Engineer: The target is an HTH hxlR-type domain-containing protein from Alphaproteobacteria: MVSNAIELDRTRVLLDILSDRWTVPALGALCDSGGAARFNALRRALPAVSQKSLAACLRRLEMNGLVERHVFTKGRLAVEYRVTQLGHSIEAPVLALVAWSEQFGDQVDAARSRYREDALTA

The starting design is a 69-residue minibinder: LEEAERAYLSAKRLYGQLNRSYGNFLRTARREGEPPDPAITANHEGVERQLRGNYRRARREYRRALAAS

The two are predicted to dock like this:
């Protein structure tokens, strides 16, 4: 079916988005902030991320419609990053994936170790 | 005991995160002036049932491990 080729391409795009080191942590930090946060608040929530890496991550999320920049000028000029409805649609699947990883990750690690041991002694 | 505690805390955290995420989604829909998207709601309900089950099972196993220690 032609739809399988299209679905694989769309799945690859999603997997590319999720494979960025900071996508899941940034979505988590936004979630913890009520679905919106300023850039520096996200940096404080993610102390290991560089400014460049966080900016690139947020730009990718914005490009894919998962996050939007909201500029408001009540008082001072301020910029917030807000999760869209589309962005929220991915949060539940991501949490299910994280749950799988945390539940079965030790078994994966054991299999990887066993494979390396077998390869060294083969 | 340590393994059971780790599993319990992980399941509790993920279930809590899902519930916060859904609350945020409802607020976002209100802010946008749109009803919550029914497909997103259905996806949440499916994952919610899964993570709730994981959490309740992990809590039961942790309590059993505590009783045995």
């Amino acid at each position: 079916m032609v739809s399988n080729a299209i679905e694989l391409d769309r799945t690859r795009v999603l997997l590319d988005i999720l494979s960025d080191r900071w996508t899941v942590p940034a979505l988590g930090a936004l979630c913890d902030s009520g679905g919106a946060a300023r850039f520096n608040a996200l940096r404080r929530a993610l102390p290991a991320v560089s400014q460049k890496s966080l900016a690139a991550c947020l730009r990718r999320l914005e490009m894919n419609g998962l996050v939007e920049r909201h500029v408001f000028t009540k008082g001072r000029l301020a910029v917030e990053y807000r999760v869209t409805q589309l962005g929220h649609s991915i949060e539940a699947p991501v949490l299910a994936l994280v749950a799988w990883s945390e539940q079965f990750g030790d078994q994966v690690d054991a299999a990887r170790s066993r494979y390396r041991e077998d390869a060294l002694t083969a | 005991l340590e393994e059971a505690e780790r599993a319990y805390l992980s399941a509790k955290r993920l279930y809590g995160q899902l519930n916060r995420s859904y609350g945020n989604f409802l607020r976002t829909a209100r802010r946008e002036g749109e009803p919550p998207d029914p497909a997103i709601t259905a996806n949440h309900e499916g994952v919610e049932r899964q993570l709730r089950g994981n959490y309740r099972r992990a809590r039961r196993e942790y309590r059993r491990a505590l009783a045995a220690s």

How does it sit?

Analyst: Every structure and binding outcome here is predicted, and none is measured. The binder's first helix makes most of the contacts, laying L14, Q17, L18 and F25 along the target helix that carries Q85, H88, A92, L95, V98 and A99. Binder S10, R20, S21, N24 and T28 add polar links, while I40 and V47 reach in from the second helix.

Engineer: What does R20K/V47N do?

Analyst: Binder R20 forms a salt bridge with target D32, and V47 rests against target A92 and A96. Predicted affinity falls sharply, and no reliable pose emerges. Asparagine probably suits those alanines poorly, and lysine may bridge less well, but the effects can't be separated.

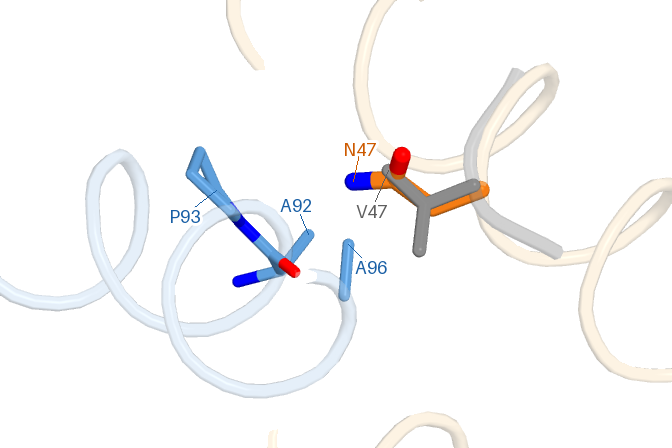
V47N overlaid on the earlier pose, with the old side chain gray, the new one orange, and target A92, P93 and A96 blue. Throughout, dashed lines are the polar contacts of just the one model drawn; a bond that most other predictions lack is treated as absent in the text.

Engineer: And L14F/Q17N?

Analyst: L14 touches target V98 and A99, and Q17 touches target L95. This variant is a far poorer predicted binder than the start. It has no dependable placement, though phenylalanine may crowd the surface and asparagine may fall short.

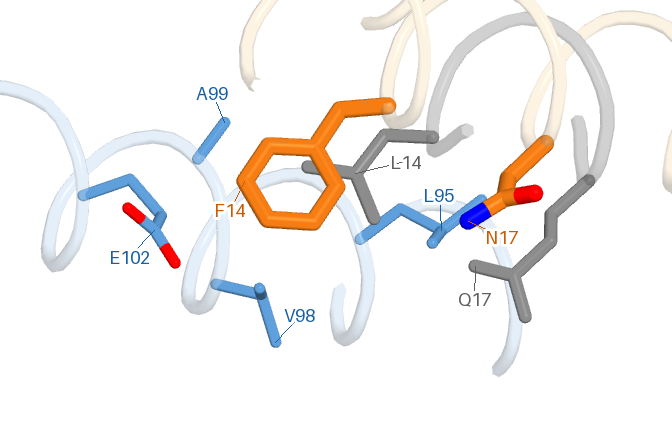
L14F/Q17N beside target L95, V98, A99 and E102.

Engineer: What about F25I alone?

Analyst: The F25 ring lies against target Q85 and H88. The variant is predicted to bind much worse, again without a trustworthy pose. A shorter, branched side chain likely can't replace that broad aromatic face.

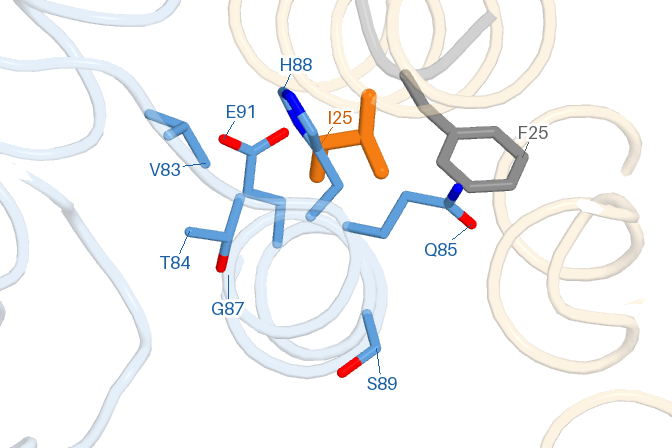
F25I overlaid on the earlier pose, near target Q85, H88 and S89.

Engineer: How does Q17Y/L18I fare?

Analyst: Both old residues contact target L95, and L18 also meets target A92. Predicted affinity rises, making this the current lead. I18 keeps the same partners, while Y17 adds target G28 and C31. Altered packing may explain the gain, but neither change is isolated.

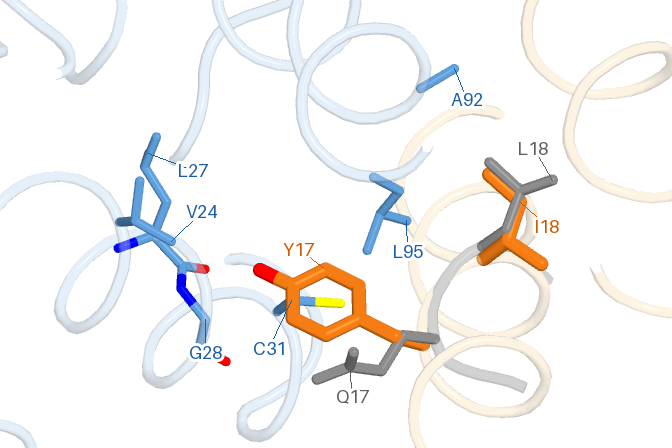
Q17Y/L18I with target G28, C31, A92 and L95.

Engineer: Building on that, what about R27P?

Analyst: R27, in the first helix, hydrogen-bonds to the backbone of target G34. The variant underperforms in silico. Proline makes no lasting contact and probably strains the helix, despite contacts gained elsewhere with target T84 and Q85.

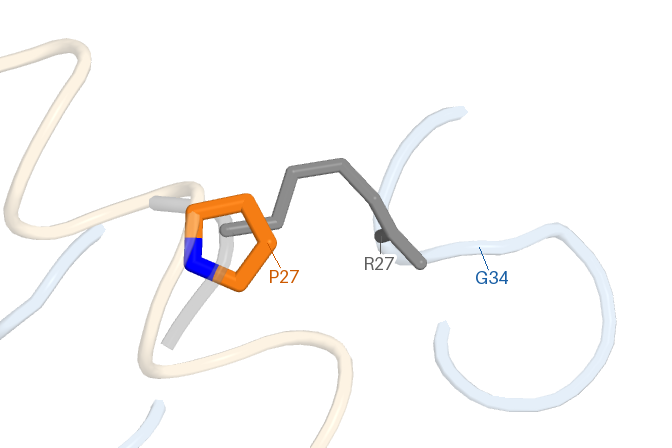
R27P near target G34.

Engineer: What happens with Y17K/N24R?

Analyst: Y17 covers target G28, C31 and L95. N24 hydrogen-bonds to target C31's backbone and nestles against the target's loop glycines, G34 and G35. Predicted affinity falls steeply. K17 retains only L95, while R24 touches C31 but leaves the glycines and pairs with target E91. Binder R20 loses its salt bridge, so the new charges may disturb the local arrangement.

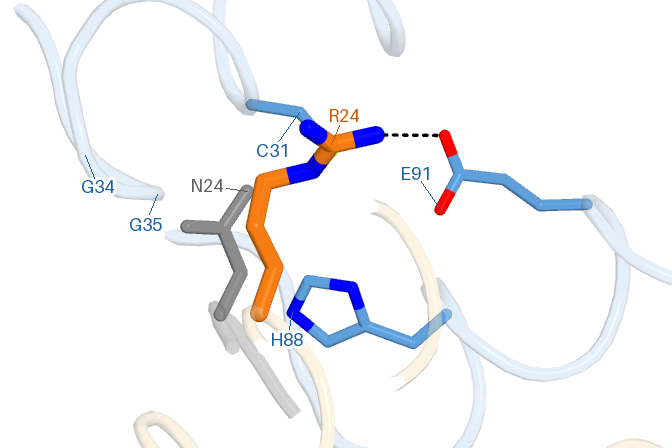
N24R among target C31, G34, G35 and E91.

Engineer: And G46E/R56E?

Analyst: Both positions lie in the binder's second helix, with no persistent target contact. The variant is a better predicted binder and becomes the current lead. Neither glutamate engages the target, so contacts don't explain it. Replacing glycine may steady the helix, or lowering the binder's positive charge may help.

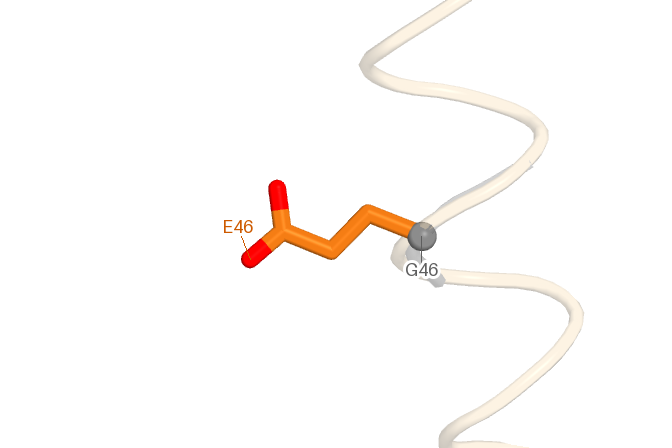
G46E, with no target residue close enough to draw.

Engineer: What does R64A do?

Analyst: R64, also in the second helix, has no regular partner on the target. Predicted affinity is about unchanged, and the current lead stays. Alanine has no partner either, suggesting that this side chain matters little.

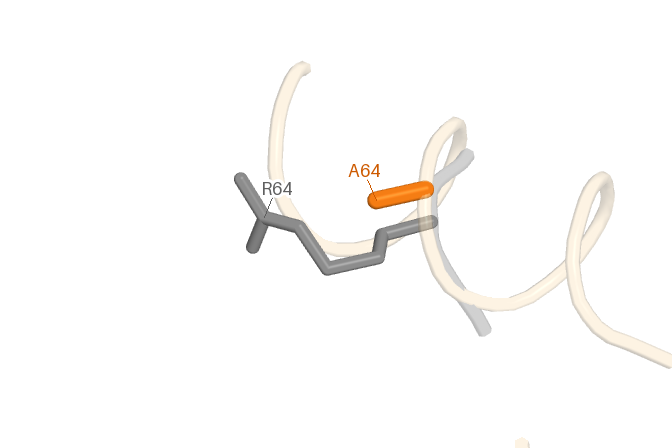
R64A, with no target residue within drawing range.

Engineer: How about H44E/V47Y?

Analyst: H44 and V47 both lean on target A92, and V47 also on target A96. This variant underperforms badly in silico. E44 sits near the like-charged target E91, Y47 keeps only A92, and binder Y17 loses its contact with target D32. Repulsion and excess bulk are both plausible causes.

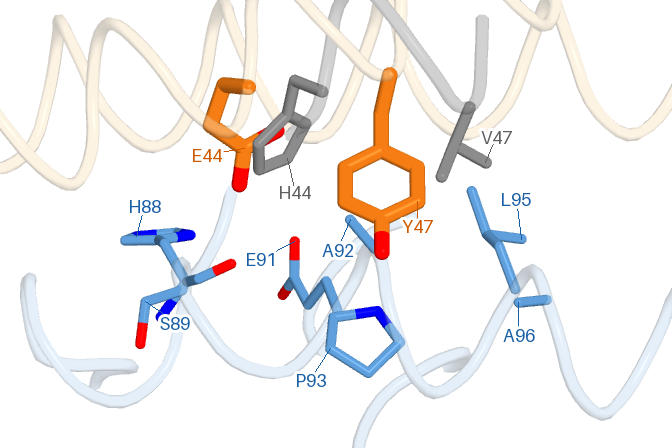
H44E/V47Y facing target E91, A92 and A96.

Engineer: What comes of Y17W/I40E?

Analyst: In the current lead, Y17 touches target G28, C31 and L95 and hydrogen-bonds to target D32. I40 meets target Q85 and S89. The variant is predicted to bind worse. W17 reaches target V24 but gives up D32, and E40 retains only S89. The larger ring or the charge at a packing position could be responsible.

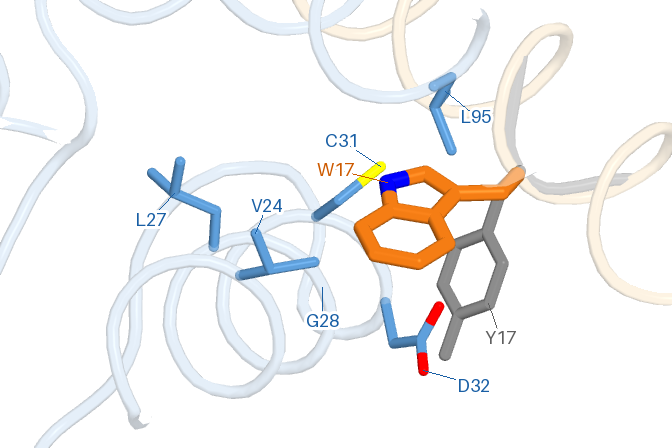
Y17W with target V24, G28, C31, D32 and L95.

Engineer: And V47W by itself?

Analyst: Valine sits against target A92 and A96. With tryptophan, predicted affinity falls a long way. W47 keeps both alanines and adds target P93, but binder L14 loses target V98 and binder Y17 loses target D32. The big ring probably nudges the first helix out of position, so extra local contact can cost fit elsewhere.

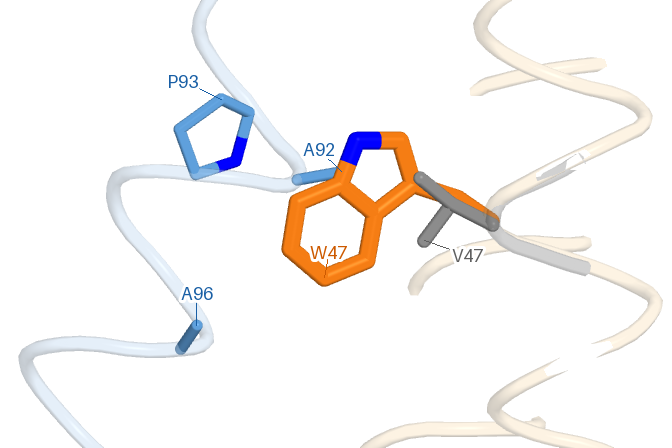
V47W near target A92, P93 and A96, with the old binder overlaid on the new pose.

Engineer: Where does T28S/H44Y land?

Analyst: T28 lies against target H88 and hydrogen-bonds to it, while H44 touches target A92. The variant performs about the same in silico and isn't carried forward. S28 only grazes H88, but Y44 hydrogen-bonds to that histidine and keeps A92. One change may offset the other.

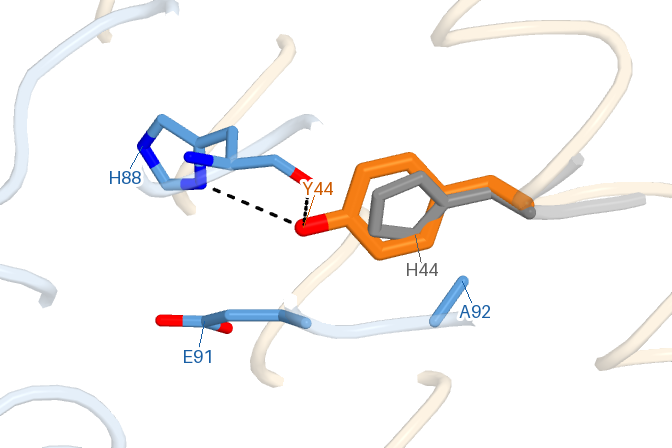
H44Y beside target H88, E91 and A92.

Engineer: What about Y17K/N24R with G46E/R56E now present?

Analyst: Y17 spans target G28, C31, D32 and L95, and N24 holds target C31 and both loop glycines. The result is a much poorer predicted binder. K17 again keeps only L95. R24 preserves the backbone hydrogen bond and target G34 while pairing with target E91, yet binder R20 again loses D32. The new salt bridge apparently can't repay what is lost.

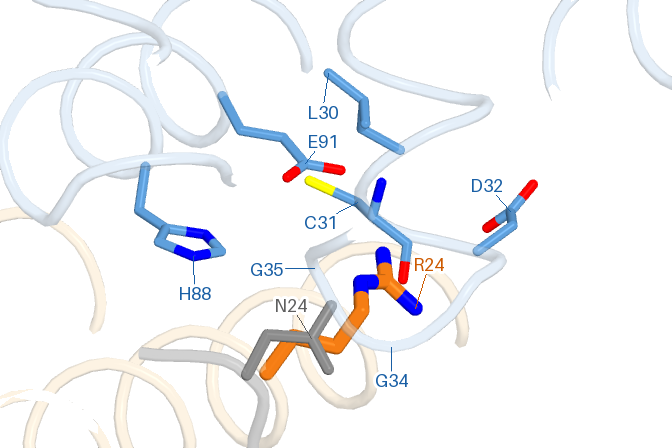
N24R with target C31, D32, G34 and E91.

Engineer: How does R27M/I40L compare?

Analyst: Here R27 only brushes target G34, and I40 contacts target Q85 and S89. The variant is predicted to bind far worse. M27 has no stable contact, L40 trades Q85 for target H88, and binder N24 loses target G35. Leucine's different branching may shift the fit, though these modest differences don't fully explain so large a drop.

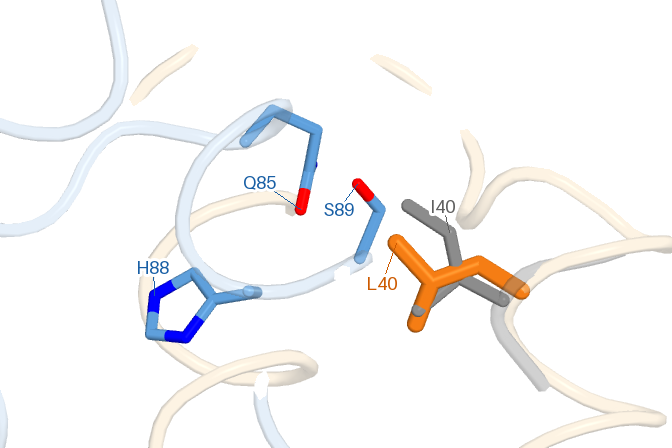
I40L beside target Q85, H88 and S89.

Engineer: And S21T/T28I?

Analyst: S21 and T28 lie against and hydrogen-bond to target E91 and H88, respectively. Predicted affinity falls heavily. T21 keeps its hydrogen bond but loses the packing, while I28 keeps the packing but has no hydroxyl to bond with. These positions may have little room for added bulk.

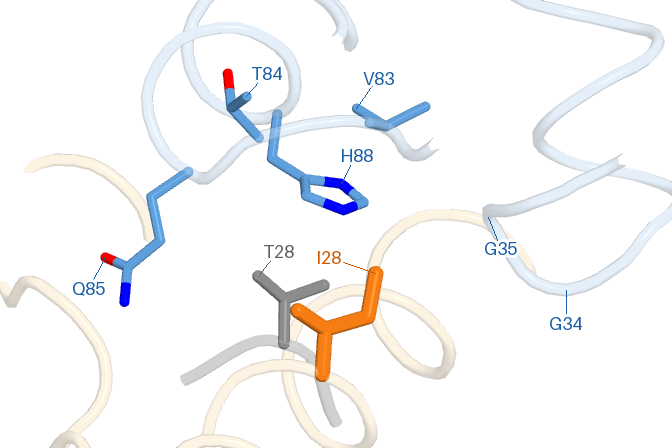
T28I near target T84, Q85 and H88.

Engineer: What does Y17Q do?

Analyst: It restores the starting residue where tyrosine touches target G28, C31, D32 and L95. The variant outperforms the current lead in silico and replaces it. Q17 touches only L95, so the contacts don't account for the gain. It does suggest that L18I drove the earlier Q17Y/L18I improvement, although that change never appears alone.

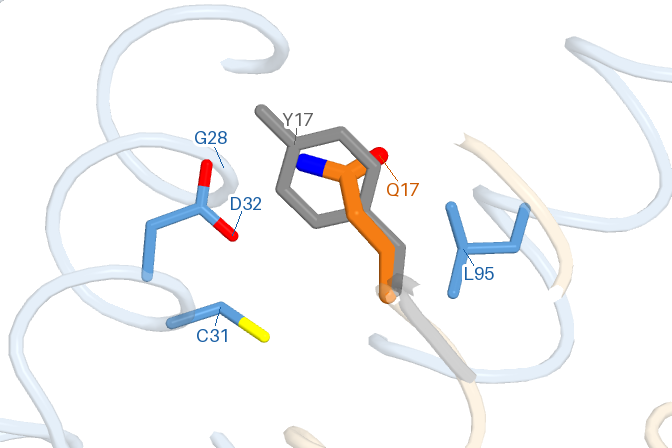
Y17Q with target G28, C31, D32 and L95.

Engineer: Which design is best overall?

Analyst: That one, which differs from the start by L18I/G46E/R56E. It is predicted to bind far better than the start, with a confidently modelled interface. Its sequence is: LEEAERAYLSAKRLYGQINRSYGNFLRTARREGEPPDPAITANHEEVERQLRGNYERARREYRRALAAS

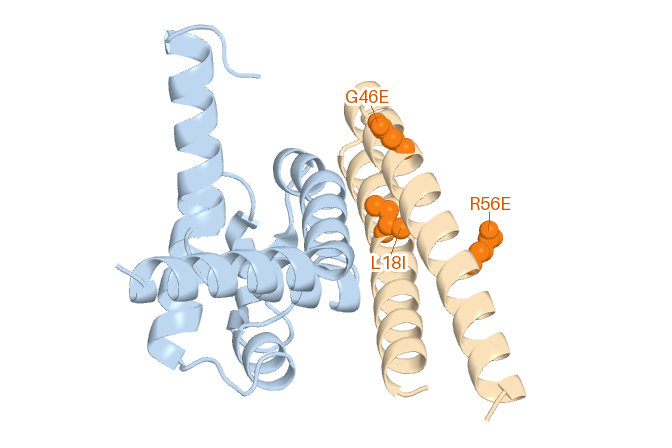
The final complex, with the target pale blue, the binder pale orange, and the L18I/G46E/R56E side chains as orange spheres.

Engineer: So what does this target want from a binder?

Analyst: The predictions favor moderately sized aliphatic side chains at binder positions 14, 18 and 47, covering the nonpolar strip of target A92, L95, A96, V98 and A99. They also favor phenylalanine at 25 against target Q85 and H88, and isoleucine at 40 beside target S89.

Around that core, they favor a polar rim: binder S10 with target E102, R20 with target D32, S21 with target E91, N24 with target C31's backbone, and T28 with target H88. Glutamine is preferred to tyrosine at 17, and the glutamates at 46 and 56 help as a pair from outside the interface.

The clearest things to avoid are tryptophan at 47, trading the ring at 25 for isoleucine, and proline at 27. Paired changes argue less directly against acidic residues at 40 and 44, positive charges at 17 and 24, and extra bulk at 14, 21 and 28. Overall, the predictions favor side chains that fit this surface snugly over larger ones that merely touch more of it.